# Editing a minibinder against a Paenibacillus lipoprotein

The target is a small peptidoglycan-associated lipoprotein from Paenibacillus, or possibly one domain of it.

Target sequence: MRKLLLLALLVTLITGCSSNDREKAIDYLVKNQTNDVTVIVFGDKPSERSYIIDLQKNLQYINENLRTDNPIANVSYIDVSEKQQYNLEEIFKIQTYPHIIVFEKNQIVLEAQTPDEIVRFYEKEK

Starting binder, 63 residues: SLEEEERLEEEAAERAMKRKPKNQDEFIEAAYDEMVAVLAEAGAGGEFFFLWMILAEYLKKFN

Backbone model:
Amino acid sequence: MRKLLLLALLVTLITGCSSNDREKAIDYLVKNQTNDVTVIVFGDKPSERSYIIDLQKNLQYINENLRTDNPIANVSYIDVSEKQQYNLEEIFKIQTYPHIIVFEKNQIVLEAQTPDEIVRFYEKEK
Amino acid sequence: SLEEEERLEEEAAERAMKRKPKNQDEFIEAAYDEMVAVLAEAGAGGEFFFLWMILAEYLKKFN
Repeated sequence: MRKLLLLALLVTLITGCSSNDREKAIDYLVKNQTNDVTVIVFGDKPSERSYIIDLQKNLQYINENLRTDNPIANVSYIDVSEKQQYNLEEIFKIQTYPHIIVFEKNQIVLEAQTPDEIVRFYEKEK
Repeated sequence: SLEEEERLEEEAAERAMKRKPKNQDEFIEAAYDEMVAVLAEAGAGGEFFFLWMILAEYLKKFN
């Protein structure tokens, strides 16, 4: 009992210590949150056009077939090579690009590299 | 601010339509390019783009 409580406290403290900048960065990224999904695409250069087209078409598919009553409306592209208010690469431990983080409110529900992964995620939840 | 980003997205979508895209793919490309341009003109540094609610309405025109 006592050792499990100590382990739980230790995990909470570690998460709390590292989450101050992370929590602020998430609030910054999901600024239009009303119950909503936020999709952030991280790149170290301008995205290839085929990637952008695939993303938009996959989001259109999700919104027309899987989330018709609550469409995904908040999508942003971030060039990590440009000056940022937060060191997003370090906060989210991004190692490869493109990288997608999907938030539901302020919770990460998916990390992916391809737009198809977002479709598959919401097909399973539907 | 969110309102300013929505205004810039609407401006980008309008600019993209003026380029007379023939299909959804051409519109998406144009909207992305115009969003980059609109953000640069606003001094935003290219940190955020919204390509979603406004794009959804414009994409319906090509179905």

The target's site centres on a helical stretch running from R49 to E64, flanked by loops and by a strand bearing V75 and Y77. All structures here are computed, as is every verdict on whether an edit helps, harms or preserves binding. Each round edits the reference, the best binder so far, and edits carry forward only when the reference changes.

## Round 1: L51F and L59A

What follows from enlarging one binder leucine and shortening another?

Result: The pair is predicted to be tolerated, and the starting design remains the reference. Loop residue 51 trades the target's Y77 for N32, while helix 3 residue 59 loses a faint contact with target Q60. Binder W52 gains packing as binder E5 loses a salt bridge, so the changes may cancel.

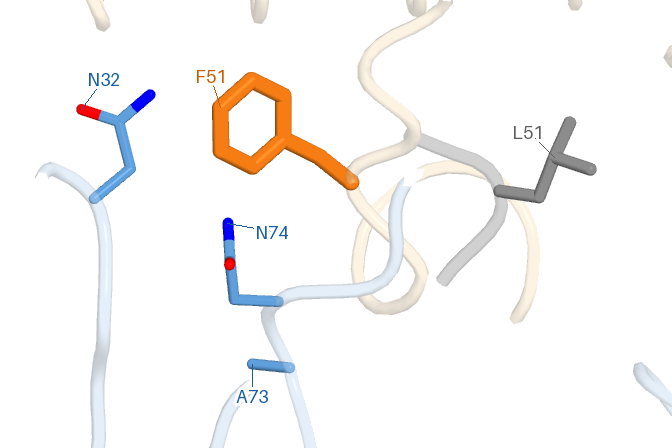
L51F near target N32, A73 and N74, with the old binder overlaid on the new pose (old side chain gray, new orange, target residues blue). Dashes in these pictures mark polar contacts in a single prediction; the text goes by what most predictions agree on, which may be fewer bonds.

## Round 2: I28Y and F49Y

How does the binder fare with tyrosines in helix 2 and the following loop?

Result: It is far superior by the score and becomes the reference. I28 lies against target I52, I53 and Q56; Y28 covers I53, Q56 and K57 and hydrogen-bonds to Q60. A ring with a polar tip plausibly suits this partly greasy, partly polar surface. Residue 49 moves from target Y77 to S76, and binder Q24, E29 and Y32 gain hydrogen bonds. Neither edit can be credited alone.

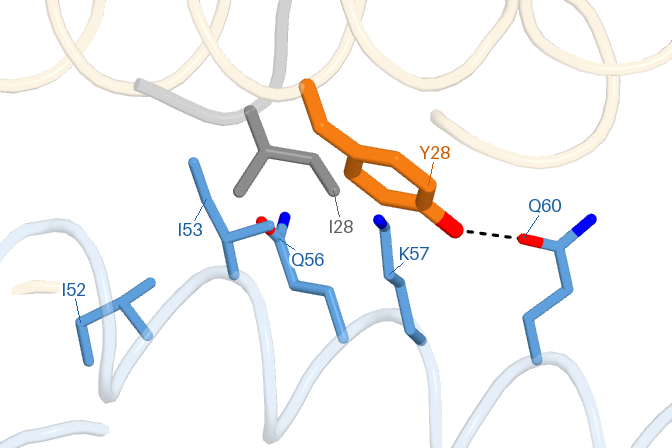
I28Y beside target I52, I53, Q56, K57 and Q60.

## Round 3: Y49S

Can serine stand in for the loop tyrosine?

Result: The edit is predicted to be very damaging. Y49 rests against target S76, whereas the serine variant cannot be placed reliably. Both side chains carry a hydroxyl, so the ring's bulk or reach probably matters.

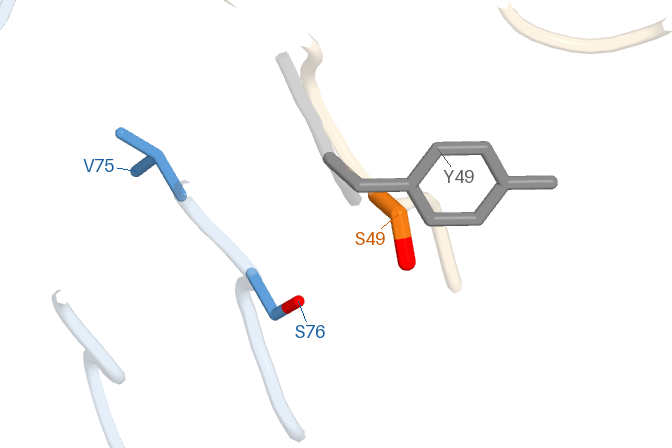
Y49S near target V75 and S76.

## Round 4: E47A and L59I

What happens with alanine in the loop and isoleucine in helix 3?

Result: This is a much poorer predicted binder. E47 grazes target Y28, Y77 and Q84, and alanine only Y77. Residue 59 stays marginal at target Q60. A backbone hydrogen bond between binder G46 and target D79 disappears, which may contribute.

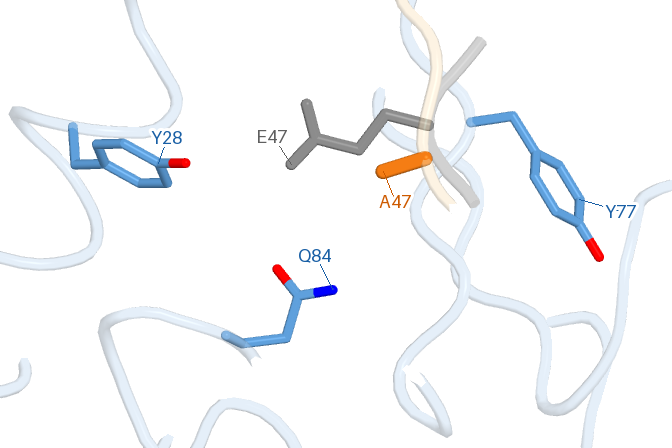
E47A near target Y28, Y77 and Q84.

## Round 5: Y28D

What does aspartate do at binder position 28?

Result: The variant is far inferior by the score. Tyrosine spans target I53, Q56, K57 and Q60, but aspartate yields no dependable pose. Any attraction to K57 apparently cannot replace the ring's coverage.

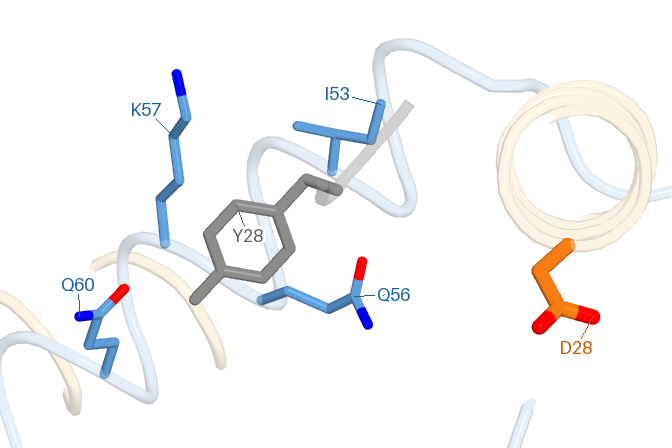
Y28D, overlaid on the earlier pose, with target I53, Q56, K57 and Q60.

## Round 6: E29G

How does glycine fare in helix 2?

Result: It is predicted to be severely damaging, and the binder's placement becomes uncertain. E29 forms a salt bridge and backbone hydrogen bond with target R49 and leans on I53. Glycine removes the charge and packing, and may also loosen the helix.

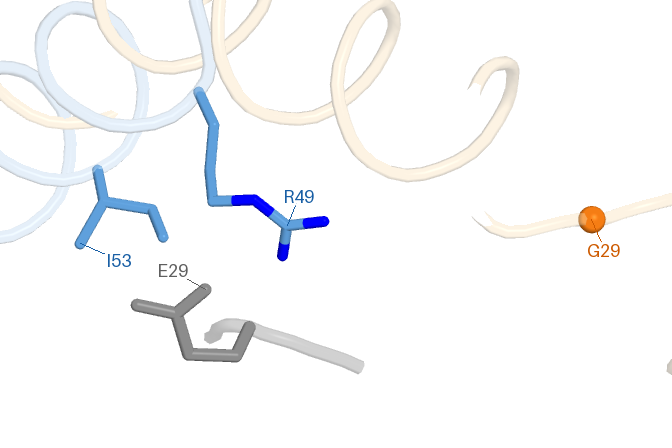
E29G, overlaid on the earlier pose, with target R49 and I53.

## Round 7: E47L

What if the loop glutamate becomes hydrophobic?

Result: Leucine makes a far poorer predicted binder, with no trustworthy pose. E47 only brushes target Y28, Y77 and Q84, so its contacts do not explain the loss.

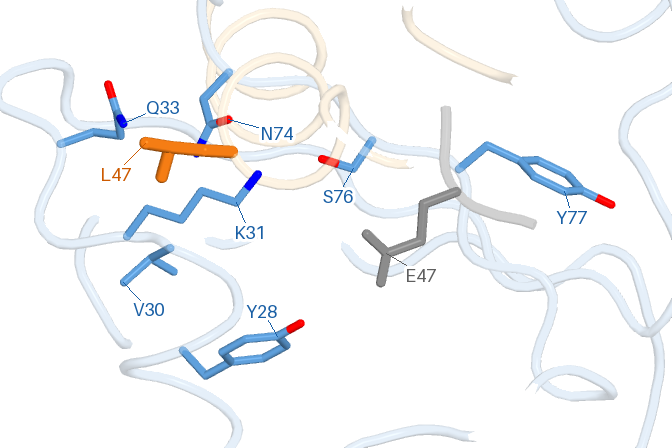
E47L, overlaid on the earlier pose, near target Y28, K31, S76 and Y77.

## Round 8: E47D

And if it keeps its charge but shortens?

Result: The variant is inferior by the score, though less so than with leucine. D47 skims target Y77, I78, D79 and Q84, and binder Q24 loses its hydrogen bond to target Q60. Both charge and length may matter at 47.

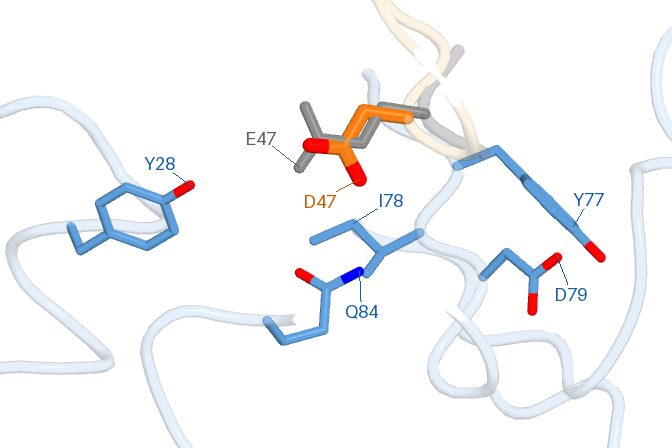
E47D near target Y28, Y77, I78, D79 and Q84.

## Round 9: A42S and M53Y

What comes of serine in helix 2 and tyrosine in helix 3?

Result: The pair is predicted to be advantageous and becomes the reference. Residue 42 has no lasting target contact in either form. M53 grazes target P71 and A73, whereas Y53 settles against A73, and binder L51 gains packing on target N74. The broader ring may help, but its effect is not isolated.

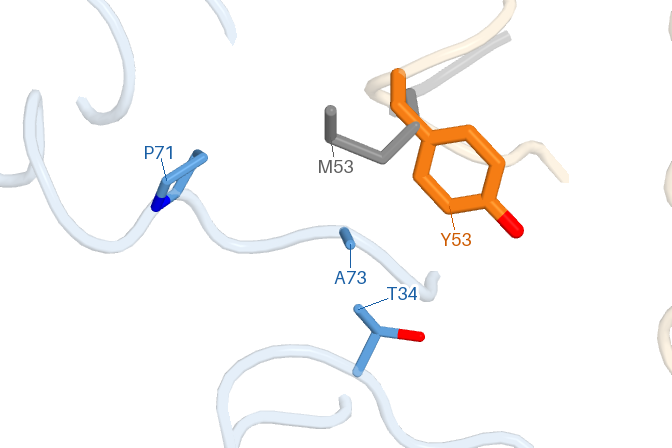
M53Y near target T34, P71 and A73.

## Round 10: E29K and E47Q

What happens when one glutamate turns positive and another neutral?

Result: The design is far inferior by the score and has no reliable pose. E29 pairs with target R49, which lysine would probably repel. E47 lightly touches target Y28, Y77 and I78, and its share of the loss is unknown.

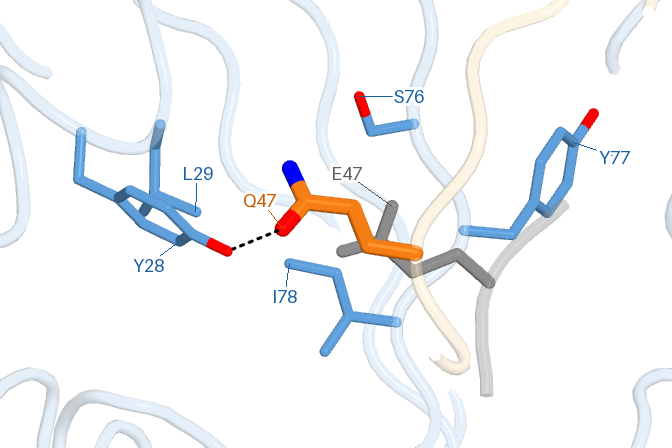
E47Q near target Y28, L29, S76, Y77 and I78.

## Round 11: L51N

How does a polar residue fare at loop position 51?

Result: This is a better predicted binder and the new reference. L51 sits against target N74, while N51 has no persistent partner. Binder E47 now packs and hydrogen-bonds at target S47, as binder Y32 loses its bonds there and binder E29 leaves target I53. The benefit seems indirect, perhaps through a change in loop shape.

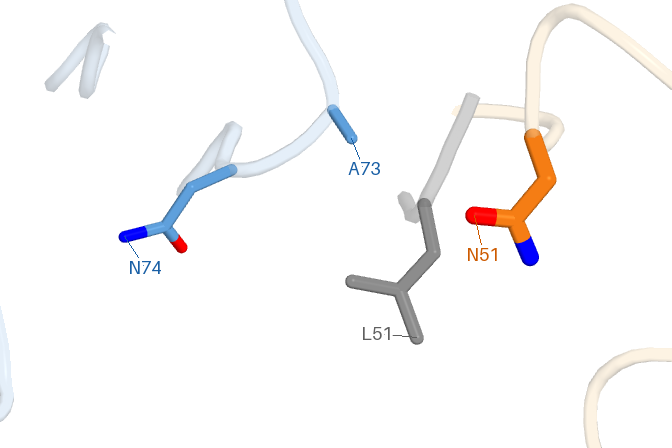
L51N near target A73 and N74.

## Round 12: Y49F and L59K

What follows from dropping the loop tyrosine's hydroxyl and adding lysine to helix 3?

Result: The pair is predicted to be highly damaging. Y49 by now lies against target Q56, L59 and V75, and F49 retains only V75. K59 swaps packing on target Q60 for a salt bridge to E64, while binder E47 loses a hydrogen bond to target S47. The new charge pair evidently does not offset the losses.

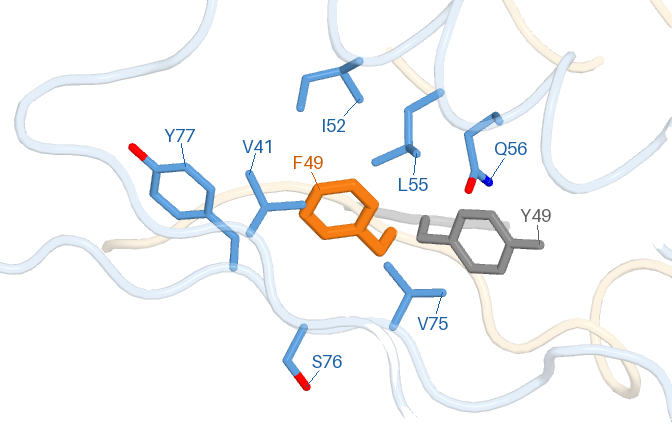
Y49F near target I52, L55, Q56, V75 and Y77.

## Round 13: D25P and F48L

How do proline in helix 2 and leucine in the loop fare?

Result: They give a much poorer predicted binder that cannot be docked with confidence. Proline removes D25's salt bridge to target K57 and may distort the helix. F48 only skims target I52 and Y77, though it could support the binder's fold.

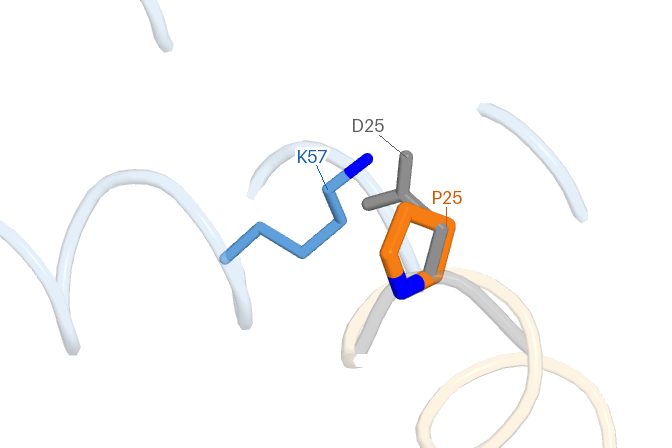
D25P, overlaid on the earlier pose, with target K57.

## Round 14: Y28F and L59S

What if position 28 loses a hydroxyl and position 59 gains one?

Result: The variant is far inferior by the score. The pose shifts, with F28 keeping target Q56 and K57 but exchanging Q60 for I53. S59 hydrogen-bonds to target Q60 instead of packing there, and binder E47 loses its bonds to target S47. Either edit could be responsible.

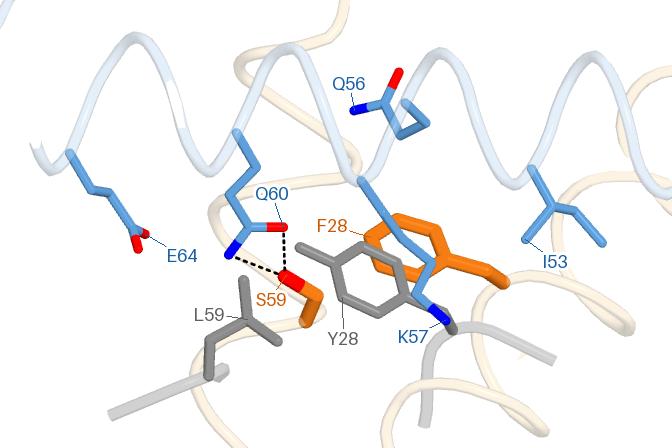
Y28F and L59S with target I53, Q56, K57, Q60 and E64.

## Round 15: Y49Q

Can glutamine replace the loop tyrosine?

Result: It is predicted to be damaging. Q49 keeps target V75 but loses Q56 and L59, and binder F50's backbone bond to Q56 goes too. Like serine, glutamine probably lacks the surface to fill this spot.

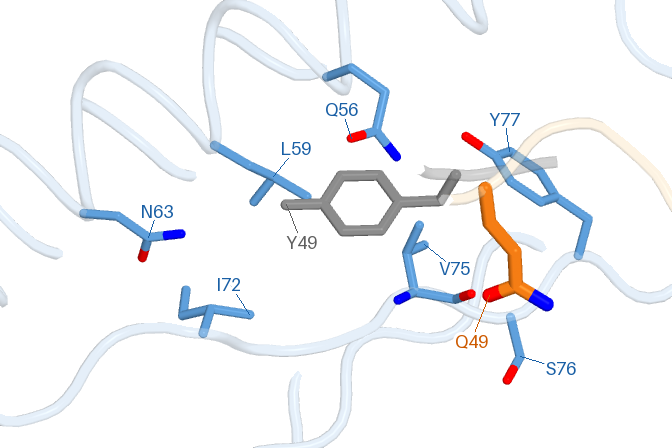
Y49Q near target Q56, L59, N63, V75 and Y77.

## Round 16: Y28Q and D33Q

What do two glutamines do in helix 2?

Result: They make a far poorer predicted binder, with no credible pose. The edits remove both the ring lying on target Q56, K57 and Q60 and the charge D33 offers target R49, and either loss might suffice.

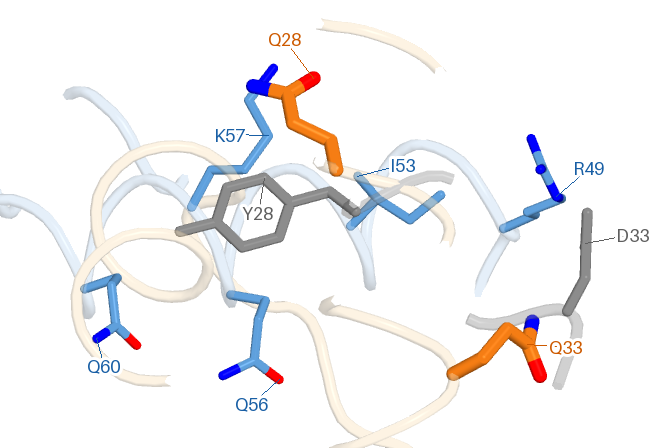
Y28Q and D33Q, overlaid on the earlier pose, with target R49, I53, Q56, K57 and Q60.

## Round 17: E29T and Y32W

How do threonine and tryptophan fare in the same helix?

Result: The pair is inferior by the score. T29 touches target R49 but cannot form a salt bridge. W32 keeps target R49 and I52 and trades I53 for S47, while binder E47 loses its hold on S47. The larger ring may be displacing it.

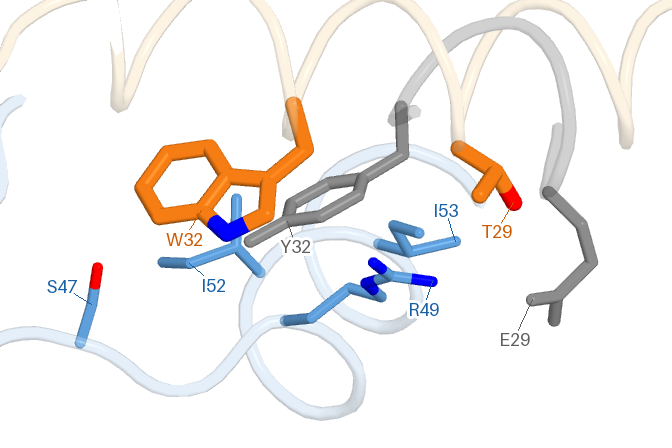
Y32W and E29T with target S47, R49, I52 and I53.

## The final design

The best design is the round 11 reference, carrying I28Y, A42S, F49Y, L51N and M53Y. It is a far better predicted binder than the start, and its interface is modelled with confidence.

Final sequence: SLEEEERLEEEAAERAMKRKPKNQDEFYEAAYDEMVAVLAESGAGGEFYFNWYILAEYLKKFN

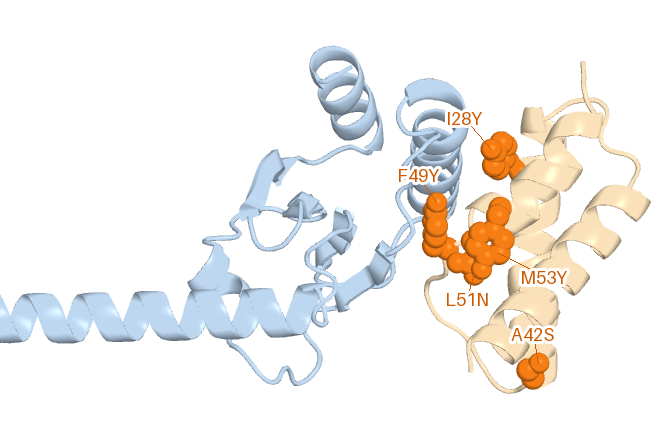
The final complex, with the target pale blue, the binder pale orange and side chains that differ from the start as orange spheres.

## What this target wants

The predictions favor a binder helix with acids at 25, 29 and 33, the first facing target K57 and the others R49. Among them, binder Y28 covers target Q56, K57 and Q60, and binder Y32 covers R49, I52 and I53.

In the binder's loop they favor glutamate at 47, bonded to target S47, tyrosine at 49, against target Q56, L59 and V75, and asparagine over leucine at 51. Binder F50 and W52 add backbone hydrogen bonds to target Q56 and Q60, while binder L55 and L59 pack against those same glutamines.

The predictions argue against small or non-aromatic residues at 28 and 49, replacing E47, and removing the helix's acids, although D25 and D33 are tested only in paired edits. Even phenylalanine at 28 or 49 fares badly, but each time alongside an edit at 59, so the value of the tyrosine hydroxyls remains unsettled.